Researcher: This site mixes greasy side chains with charges of both signs, so a binder must cover hydrophobic surface without stranding a charge. It spans helices, a strand and loops of small ribosomal subunit protein bS6 from Candidatus Collierbacteria.

The target sequence is: METQYELIALFPTKMNDIMAEKTLADLSKASKFKVVEVDKWGIKQLAYPIKKETKAYYLRLVIEGGDTKTLANSLKLDESLLRHLLVKSDAKVPAKKAVKVGKETK

The starting antibody Fv is: VH: DVKLVESGGGLVKLGGSLKLSCAASGFTISDYDMSWVRQTPEKRLELVATIFDVLNKTYHPDTMKGRFTISRDNAKNTLYLQMSSLKSEDTALYYCARIAPAPGVYFDYWGQGTTLTVSS VL: DVVMTQTPLSLPVSLGDPASISCRSSQSLLDLRGNTNLHWYLQKPGQSPKLLIYKASNRASGVPDKFSGSGSGTDFTLKISRVEAEDQGVYFCSQGINFPLTFGGGTKLEIK

This is the structural model for those sequences.
Amino acid sequence: METQYELIALFPTKMNDIMAEKTLADLSKASKFKVVEVDKWGIKQLAYPIKKETKAYYLRLVIEGGDTKTLANSLKLDESLLRHLLVKSDAKVPAKKAVKVGKETK
Amino acid sequence: DVKLVESGGGLVKLGGSLKLSCAASGFTISDYDMSWVRQTPEKRLELVATIFDVLNKTYHPDTMKGRFTISRDNAKNTLYLQMSSLKSEDTALYYCARIAPAPGVYFDYWGQGTTLTVSS
Amino acid sequence: DVVMTQTPLSLPVSLGDPASISCRSSQSLLDLRGNTNLHWYLQKPGQSPKLLIYKASNRASGVPDKFSGSGSGTDFTLKISRVEAEDQGVYFCSQGINFPLTFGGGTKLEIK
């Protein structure tokens, strides 16, 4: 079982949502990650402004198997993101796939 | 060498259905975002559909929504466009195109196209 | 949708002369990463479109340096320093900043 990570990224609200998703997926794949899940958390108010933005578009990916150092460097250099968080998933509880949009059996 | 070959075009009556195919070679189709783009008799280019490699998410412009469905068969390395409820304005040359694996959205390779003619 | 307007629609040019094609967008094509998402394609007679210029000024592989793209924001230009017979065809600009991706109406370049 490949090590899984959560990647949470905040984009300016003027960023097109399809383009934000593509951007984050492309960066992950360039770092050799497989994208397992994409969750659109939507536009949320920030507790504090970031780069003069008071709201952000939140996007969460579940990714696995890639080079975390390469991805972290790419995310740091990408001017289209307000913030990112890349964290290792806790494997102590068996992960259940997010199936709200899939055809999975209940 | 990257190559895209479309097929399945032809003459179809109003309201009919047709499925186009695009055979890809020289790359793995599931690693790329792919689109269908059509060229009208007036030579205008229009996006018809896009399938993203991540989780096979799809996009259809509003004018195509509900009538056209993009899909792919990764085992056959083939892209498809299922078209239904065809109208005269769907008469066009249909291209399969690959989105470049770089920032931005542009097509680095196009097929030769396959012609759909919708007759009354 | 982002509207792309090309001028001229028809461009007759003498062999060896320079040519210039204009493309305008209804909104800025500059993304937050600093890329200008304006692309040019050439469709030669009887052929499919081929990528010519990407991100406003970058030549695609195999494209000779007589082709140059410039511009920013909403106004863009494709220049051909010396037109030859093999440069005939229809030139399309395209925006890649928002879906649906949209194209200009095309400029037909012909040797007169």
């Amino acid at each position: 079982m490949e090590t899984q990570y959560e990647l949470i990224a905040l984009f300016p609200t003027k960023m097109n949502d399809i383009m934000a998703e593509k951007t984050l997926a492309d960066l992950s794949k360039a770092s050799k990650f497989k994208v397992v899940e994409v969750d659109k958390w939507g536009i949320k108010q920030l507790a504090y402004p970031i780069k003069k933005e008071t709201k952000a578009y939140y996007l969460r990916l579940v990714i696995e198997g890639g080079d975390t150092k390469t991805l972290a460097n790419s995310l740091k250099l990408d001017e289209s993101l307000l913030r990112h968080l890349l964290v290792k998933s806790d494997a102590k509880v068996p992960a259940k796939k997010a199936v709200k949009v899939g055809k999975e059996t209940k | 060498d990257v190559k895209l070959v479309e097929s399945g075009g032809g003459l179809v009556k109003l309201g009919g259905s047709l499925k186009l195919s695009c055979a890809a070679s020289g790359f793995t189709i599931s690693d790329y975002d792919m689109s269908w783009v059509r060229q009208t008799p007036e030579k205008r280019l229009e996006l018809v559909a896009t399938i993203f490699d991540v989780l096979n998410k799809t996009y259809h412009p509003d004018t195509m929504k509900g009538r056209f469905t993009i899909s792919r068969d990764n085992a056959k390395n083939t892209l498809y466009l299922q078209m239904s409820s065809l109208k005269s304005e769907d008469t066009a040359l249909y291209y399969c195109a690959r989105i470049a694996p770089a920032p931005g959205v542009y097509f680095d390779y196009w097929g030769q196209g396959t012609t759909l003619t919708v007759s009354s | 949708d982002v509207v792309m307007t090309q001028t001229p629609l028809s461009l007759p040019v003498s062999l060896g002369d320079p040519a210039s094609i204009s493309c305008r967008s209804s909104q800025s094509l500059l993304d937050l990463r600093g890329n200008t998402n304006l692309h040019w394609y050439l469709q030669k007679p009887g052929q499919s479109p081929k990528l010519l210029i990407y991100k406003a000024s970058n030549r695609a592989s195999g494209v000779p340096d007589k082709f140059s793209g410039s511009g920013s924001g909403t106004d863009f230009t494709l220049k051909i320093s010396r037109v030859e017979a093999e440069d005939q065809g229809v030139y399309f600009c395209s925006q890649g900043i928002n879906f649906p991706l949209t194209f200009g109406g095309g400029t037909k370049l012909e040797i007169k």

Modeller: The structures and the shifts in binding are all predictions, not measurements. Numbering is sequential along each chain. Initially, heavy-chain CDR-H2 lies across a target helix and the strand, while the light chain reaches the loops.

Researcher: Round 1 makes heavy-chain p.Asp33Tyr and p.Leu55Phe, with light-chain p.Gly96Tyr. What happens?

Modeller: Predicted binding is greatly reduced. Originally, heavy-chain Asp33 forms a salt bridge with target Lys22, heavy-chain Leu55 rests on the strand at Val36, Glu37 and Val38, and light-chain Gly96 grazes target Met19. The variant cannot be placed reliably, so lost charge pairing and crowding are only possibilities.

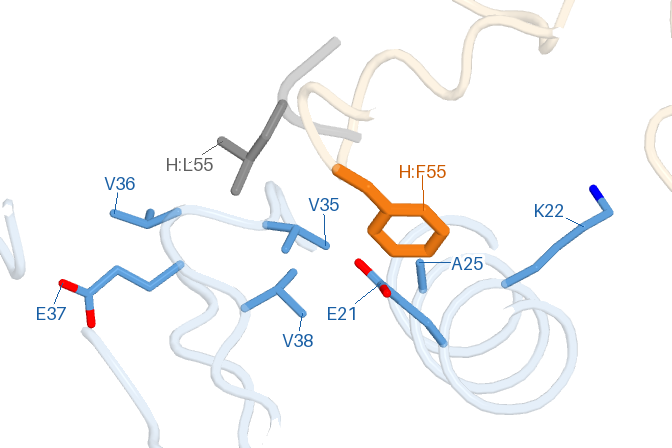
Heavy-chain p.Leu55Phe is overlaid on the earlier pose, with the old side chain gray, the new one orange and target residues, including Val35 to Val38, blue. In every panel, a dashed line is a polar contact in that particular model; a bond that most other predictions lack is treated as absent in the text.

Researcher: Round 2 pairs heavy-chain p.Leu55Tyr and p.Val105Trp.

Modeller: Predicted affinity falls steeply. Large aromatics replace the leucine on the strand and the CDR-H3 valine against target Met19 and Lys22. Either might fit badly, but no dependable structure emerges to show which.

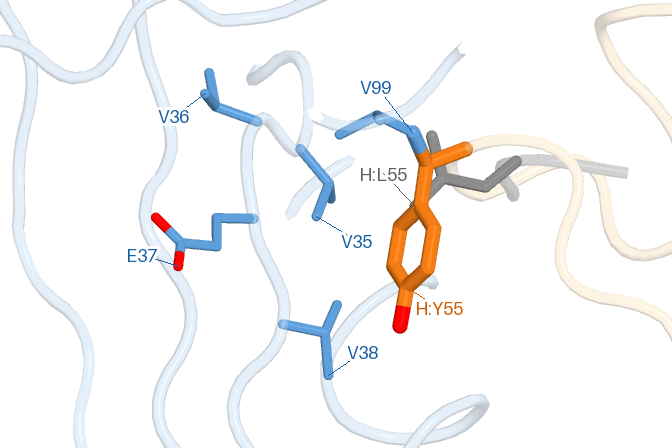
Heavy-chain p.Leu55Tyr is shown with target Val35 to Val38.

Researcher: And round 3, heavy-chain p.Ile99Asp with light-chain p.Leu32Gln and p.Gly96Ile?

Modeller: Predicted binding is much reduced, and the new contacts are uncertain. Light-chain Leu32, in CDR-L1, lies against target Pro12 and Ser80, and glutamine may cover them less well. The other mutated positions originally just brush target Lys22 and Met19.

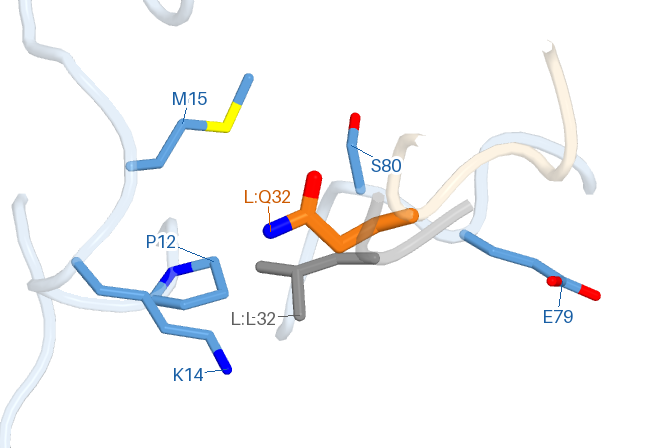
Light-chain p.Leu32Gln appears with target Pro12, Met15 and Ser80.

Researcher: Round 4 brings heavy-chain p.Tyr59Phe and p.Val105Tyr, plus light-chain p.Leu32Pro.

Modeller: Predicted affinity falls sharply, so the starting Fv remains the working design. Heavy-chain Tyr59, which touches target Ile18, loses its hydroxyl, and the side chain facing target Met19 grows. Proline might distort CDR-L1 beside target Pro12, though there is no trustworthy pose to check.

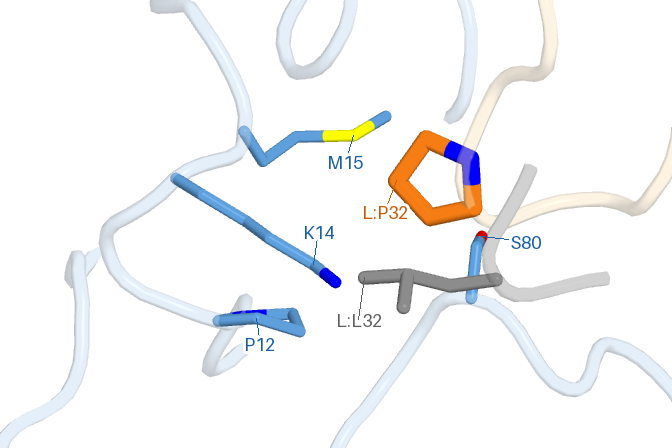
Light-chain p.Leu32Pro is drawn with target Pro12, Lys14, Met15 and Ser80.

Researcher: What about round 5, heavy-chain p.Lys57Gln and light-chain p.Leu32Tyr?

Modeller: Predicted binding is improved, and both mutations are kept. Heavy-chain Lys57 pairs with target Glu21 but sits near target Lys40. Neutral glutamine hydrogen-bonds to that glutamate, presumably without the repulsion. Light-chain Tyr32 still covers target Pro12 and Ser80, and its ring also reaches Met15. Either change could carry the gain.

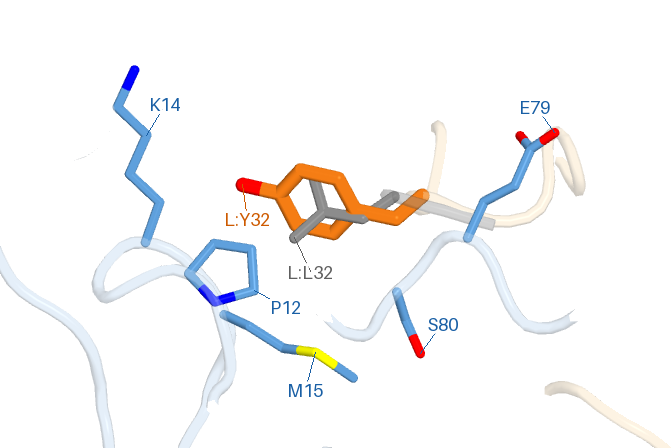
Light-chain p.Leu32Tyr is shown with target Pro12, Met15 and Ser80.

Researcher: Round 6 combines heavy-chain p.Tyr59Met and p.Val105Ala with light-chain p.Arg33Phe.

Modeller: There is a large fall in predicted affinity. The methionine still meets target Ile18, but alanine hardly reaches target Met19 and Lys22. Light-chain position 33 trades its salt bridge with target Asp78 for packing there and on Thr23, plus a backbone hydrogen bond to Ser80. The whole pose shifts, making the cause hard to assign.

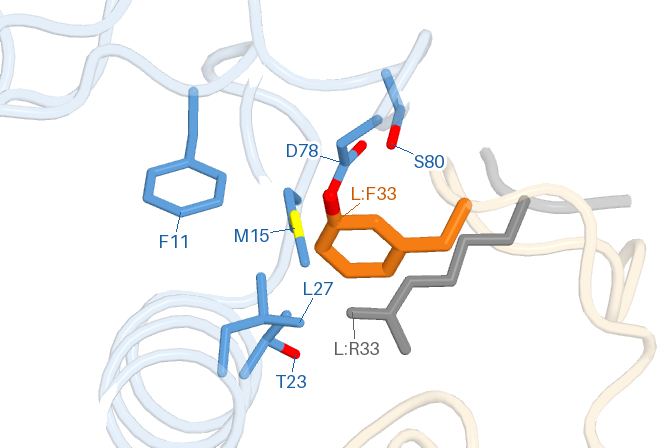
Light-chain p.Arg33Phe appears with target Thr23, Asp78 and Ser80.

Researcher: Round 7 has heavy-chain p.Ile29Leu and p.Asp53Tyr, with light-chain p.Asn98Gln.

Modeller: Predicted affinity rises, and all three join the working design. Heavy-chain position 53 gives up a salt bridge with target Lys29. Tyrosine instead lies against target Ala25 and Lys29, hydrogen-bonding to Asp26 and to the backbone of Ala25 and Asp26. A ring with a polar tip plausibly suits this mixed surface, though it is not tested alone. Heavy-chain Leu29 has no lasting target contact, and light-chain Gln98 stays on target Asn16.

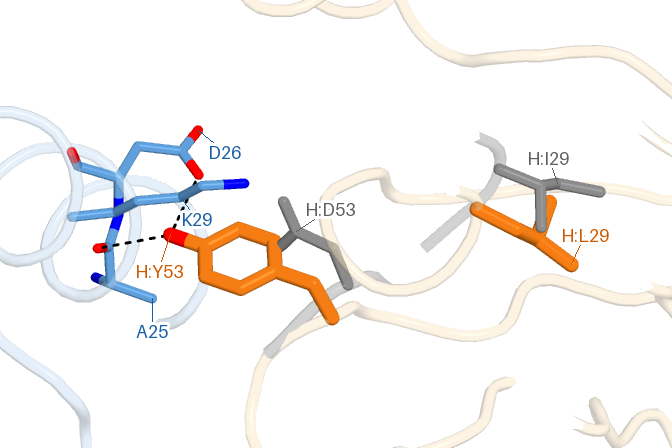
Heavy-chain p.Asp53Tyr and p.Ile29Leu are drawn with target Ala25, Asp26 and Lys29.

Researcher: How does round 8 fare, with heavy-chain p.Leu55Ile and light-chain p.Arg33Lys and p.Phe99Tyr?

Modeller: Predicted binding is strongly reduced. Isoleucine, branching nearer the backbone, touches target Val35 instead of Val38. Lysine keeps the salt bridge with target Asp78 but loses arginine's packing there, while tyrosine retains target Ile18 and Met19. Exact shape may matter even in conservative swaps.

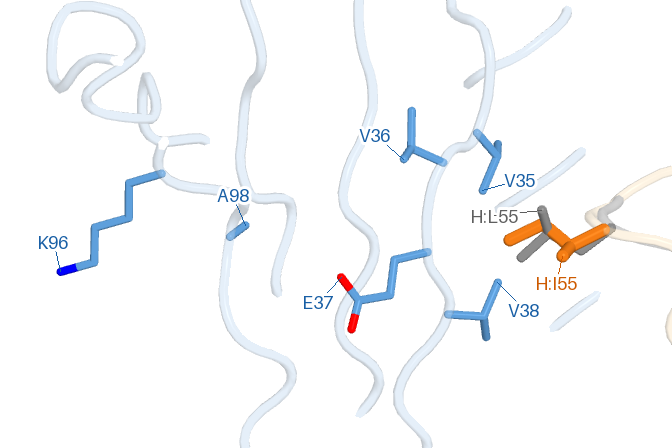
Heavy-chain p.Leu55Ile is shown with target Val35 to Val38.

Researcher: Round 9 is all heavy-chain: p.Leu55Ser, p.Gln57Leu and p.Ile99Val.

Modeller: Predicted affinity falls a long way. Serine loses hold of the target strand. Heavy-chain position 57, by now hydrogen-bonded to target Lys40, exchanges that bond for packing on Val38, which heavy-chain Val54 also reaches. These additions apparently cannot compensate. Heavy-chain position 99 still only skims target Lys22.

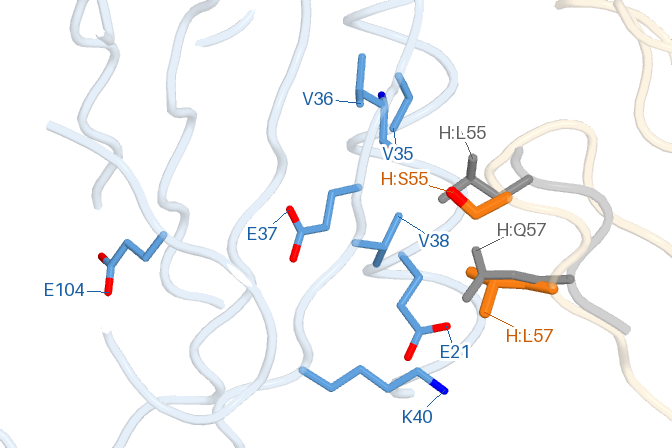
Heavy-chain p.Leu55Ser and p.Gln57Leu appear with target Glu21, Val35 to Val38 and Lys40.

Researcher: Round 10 takes heavy-chain p.Leu55Ala with light-chain p.Arg33Lys and p.Ile97Leu.

Modeller: Again predicted binding is greatly reduced. Alanine leaves only a faint touch on target Val38, and lysine pairs with target Asp78 without packing against it. Light-chain position 97 is marginal before and after. Lost strand coverage is a likely contributor.

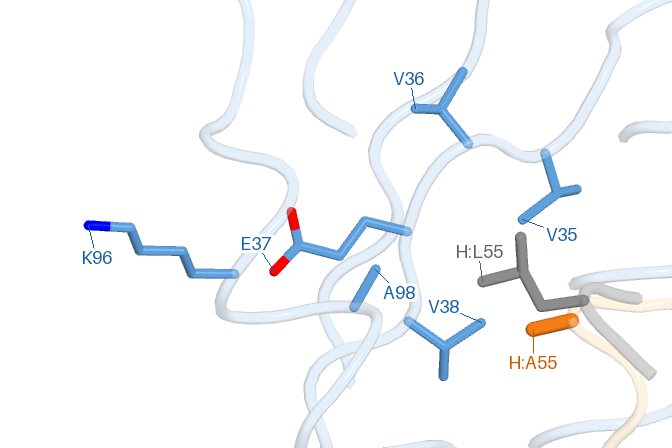
Heavy-chain p.Leu55Ala is drawn with target Val35 to Val38.

Researcher: And round 11, heavy-chain p.Asp31Gly and p.Val54Ile with light-chain p.Ile97Val?

Modeller: Predicted affinity falls, though less severely. Glycine preserves the backbone hydrogen bond to target Lys29, heavy-chain Ile54 adds target Val38 to Ala25 and Val35, and light-chain Val97 remains peripheral. The contacts do not explain the loss.

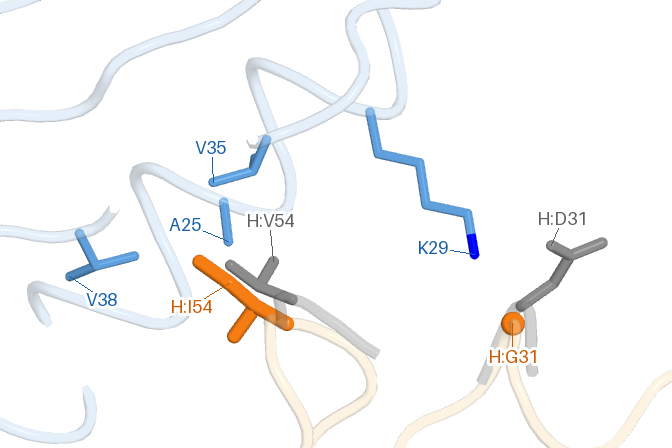
Heavy-chain p.Val54Ile and p.Asp31Gly are shown with target Ala25, Lys29, Val35 and Val38.

Researcher: Round 12 makes heavy-chain p.Ala100Gly and p.Gly104Glu, plus light-chain p.Ile97Leu.

Modeller: Predicted binding is improved, and all three carry forward. Neither heavy-chain position holds the target steadily, before or after, and light-chain Leu97 merely grazes target Met19. Nearby, however, heavy-chain Ala102 now meets target Asp26, and light-chain Phe99 gains a backbone hydrogen bond to target Asn16. The effect may be indirect, through loop shape.

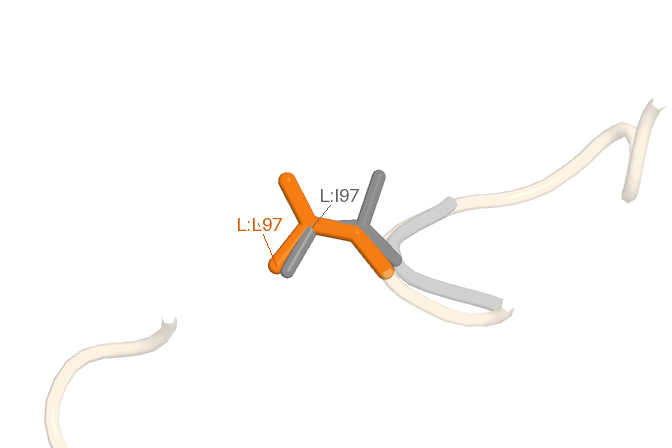
Light-chain p.Ile97Leu appears with no target residue near enough to draw.

Researcher: Round 13 brings heavy-chain p.Asp33Glu and p.Ile99Asn with light-chain p.Tyr32Lys.

Modeller: Predicted affinity falls heavily. Glutamate keeps the salt bridge with target Lys22, while asparagine loses a faint contact there. Light-chain Lys32 leaves target Pro12 and Met15, lying against Glu79 and Ser80. Heavy-chain Asp31 and Tyr53 also lose backbone hydrogen bonds with the target helix, suggesting that the disturbance spreads.

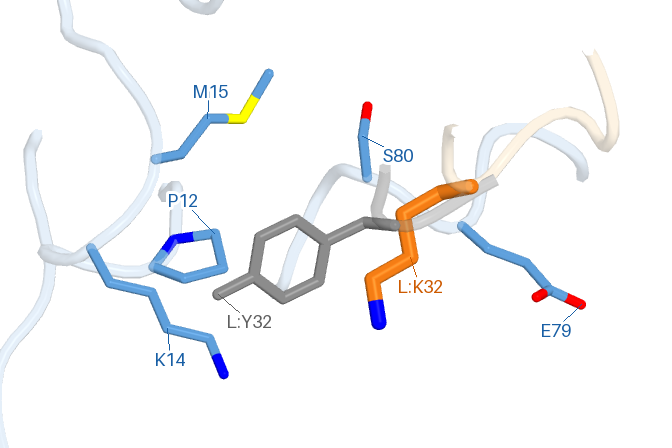
Light-chain p.Tyr32Lys is drawn with target Pro12, Met15, Glu79 and Ser80.

Researcher: What of round 14, heavy-chain p.Ala102Leu and p.Pro103Phe with light-chain p.Asn37Gln?

Modeller: Predicted affinity rises, and this becomes the working design. Where alanine meets only target Asp26, leucine extends to Lys29 and Ala30. Phenylalanine replaces a proline without stable contact, covering target Asp26, Leu27 and Ala30 and making a backbone hydrogen bond to Asp26. Heavy-chain Asp31 gains a salt bridge with target Lys29, although heavy-chain Val105 leaves target Lys22. Burying more helix probably helps, but light-chain Gln37, still off the interface, could contribute indirectly.

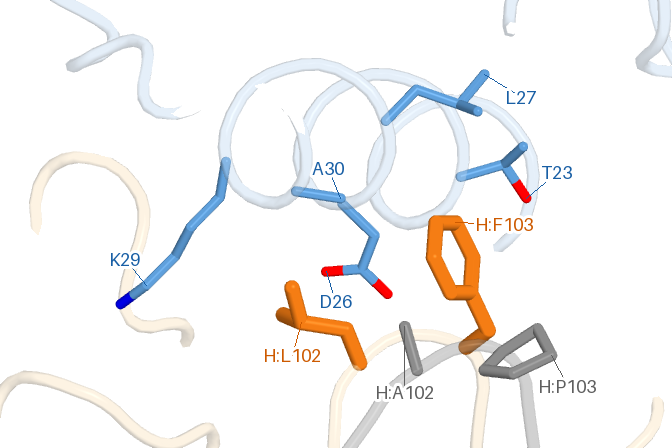
Heavy-chain p.Ala102Leu and p.Pro103Phe are shown with target Asp26, Leu27, Lys29 and Ala30.

Researcher: Round 15 has heavy-chain p.Asp31Pro, p.Phe52Val and p.Gln57Ser.

Modeller: Predicted binding is sharply reduced, with no reliable placement. Proline removes the charge paired with target Lys29, valine removes the ring on target Ile18, and serine may be too short for target Val38 and Lys40. Any of these could matter.

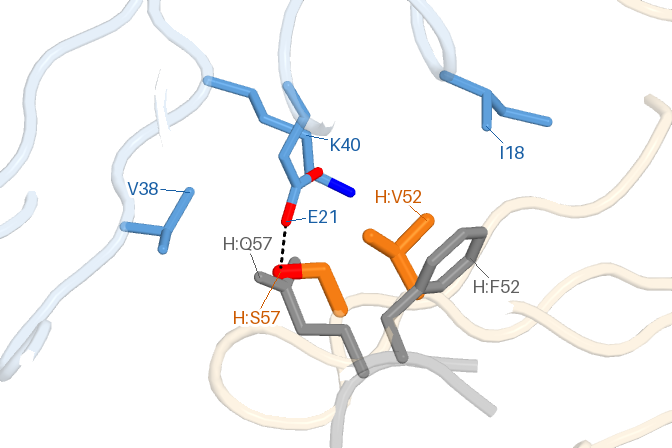
Heavy-chain p.Gln57Ser and p.Phe52Val appear with target Ile18, Glu21, Val38 and Lys40.

Researcher: Round 16 combines heavy-chain p.Val54Trp and p.Val105Phe with light-chain p.Gly96Tyr.

Modeller: Predicted binding is essentially unchanged, so none is kept. Tryptophan adds contact with target Glu21 and Lys22, including a hydrogen bond to Glu21. Phenylalanine reaches target Lys22 as well as Met19, and tyrosine settles against that methionine. Meanwhile heavy-chain Gln57 loses target Val38 and heavy-chain Phe103 loses target Ala30, perhaps offsetting the gains. Bulk near target Met19 can evidently be tolerated, so it cannot simply be blamed for earlier losses.

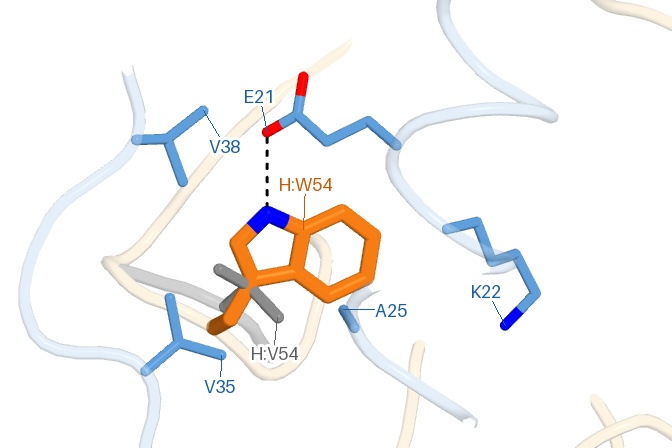
Heavy-chain p.Val54Trp is drawn with target Glu21, Lys22, Ala25 and Val35.

Researcher: Round 17 makes heavy-chain p.Tyr59Leu and p.Phe103Tyr, plus light-chain p.Arg33His.

Modeller: Predicted affinity stays about level, and the working design stands. Leucine maintains contact with target Ile18, but heavy-chain Tyr103 gives up its hold on the helix, only brushing target Leu27. Histidine replaces the salt bridge to target Asp78 with hydrogen bonds and packing at Asp78 and Ser80. Gains and losses may cancel.

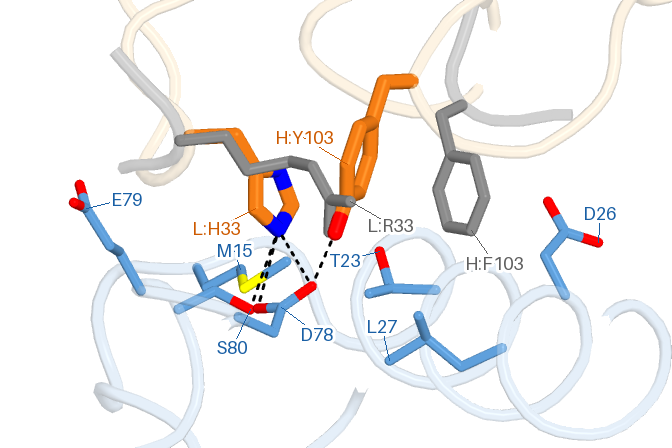
Heavy-chain p.Phe103Tyr and light-chain p.Arg33His are shown with target Asp26, Leu27, Asp78 and Ser80.

Researcher: Which design is best overall?

Modeller: The one from round 14, which also carries the mutations of rounds 5, 7 and 12. Its predicted binding is greatly improved over the start, and its interface is modelled with confidence.

Its sequence is: VH: DVKLVESGGGLVKLGGSLKLSCAASGFTLSDYDMSWVRQTPEKRLELVATIFYVLNQTYHPDTMKGRFTISRDNAKNTLYLQMSSLKSEDTALYYCARIGPLFEVYFDYWGQGTTLTVSS VL: DVVMTQTPLSLPVSLGDPASISCRSSQSLLDYRGNTQLHWYLQKPGQSPKLLIYKASNRASGVPDKFSGSGSGTDFTLKISRVEAEDQGVYFCSQGLQFPLTFGGGTKLEIK

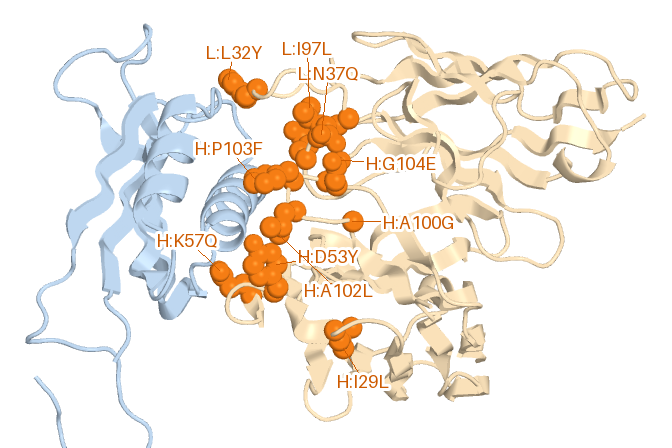
The whole final complex shows the target in pale blue, the binder in pale orange and side chains that differ from the start as orange spheres.

Researcher: So what does this target want from a binder?

Modeller: Since the mutations come in groups, each preference is an inference. On the target helix from Ala25 to Ala30, the predictions favor large aromatic or aliphatic side chains: heavy-chain Tyr53, Leu102 and Phe103. Heavy-chain Asp31 and Asp33 supply acids for target Lys29 and Lys22. Target Ile18 and Met19 take hydrophobic cover from heavy-chain Phe52, Tyr59 and Val105 and light-chain Phe99.

Along the strand, the predictions favor heavy-chain Leu55, with neutral, polar heavy-chain Gln57 beside target Lys40. At the loops, they favor light-chain Tyr32 over target Pro12 and Met15, and arginine or possibly histidine at light-chain position 33, facing target Asp78.

They argue against replacing heavy-chain Leu55, where every substitute accompanies a large predicted loss, and against lysine, glutamine or proline at light-chain position 32. Trimming side chains that already touch the target also tends to fare poorly, while added contact alone does not guarantee a rise in predicted affinity.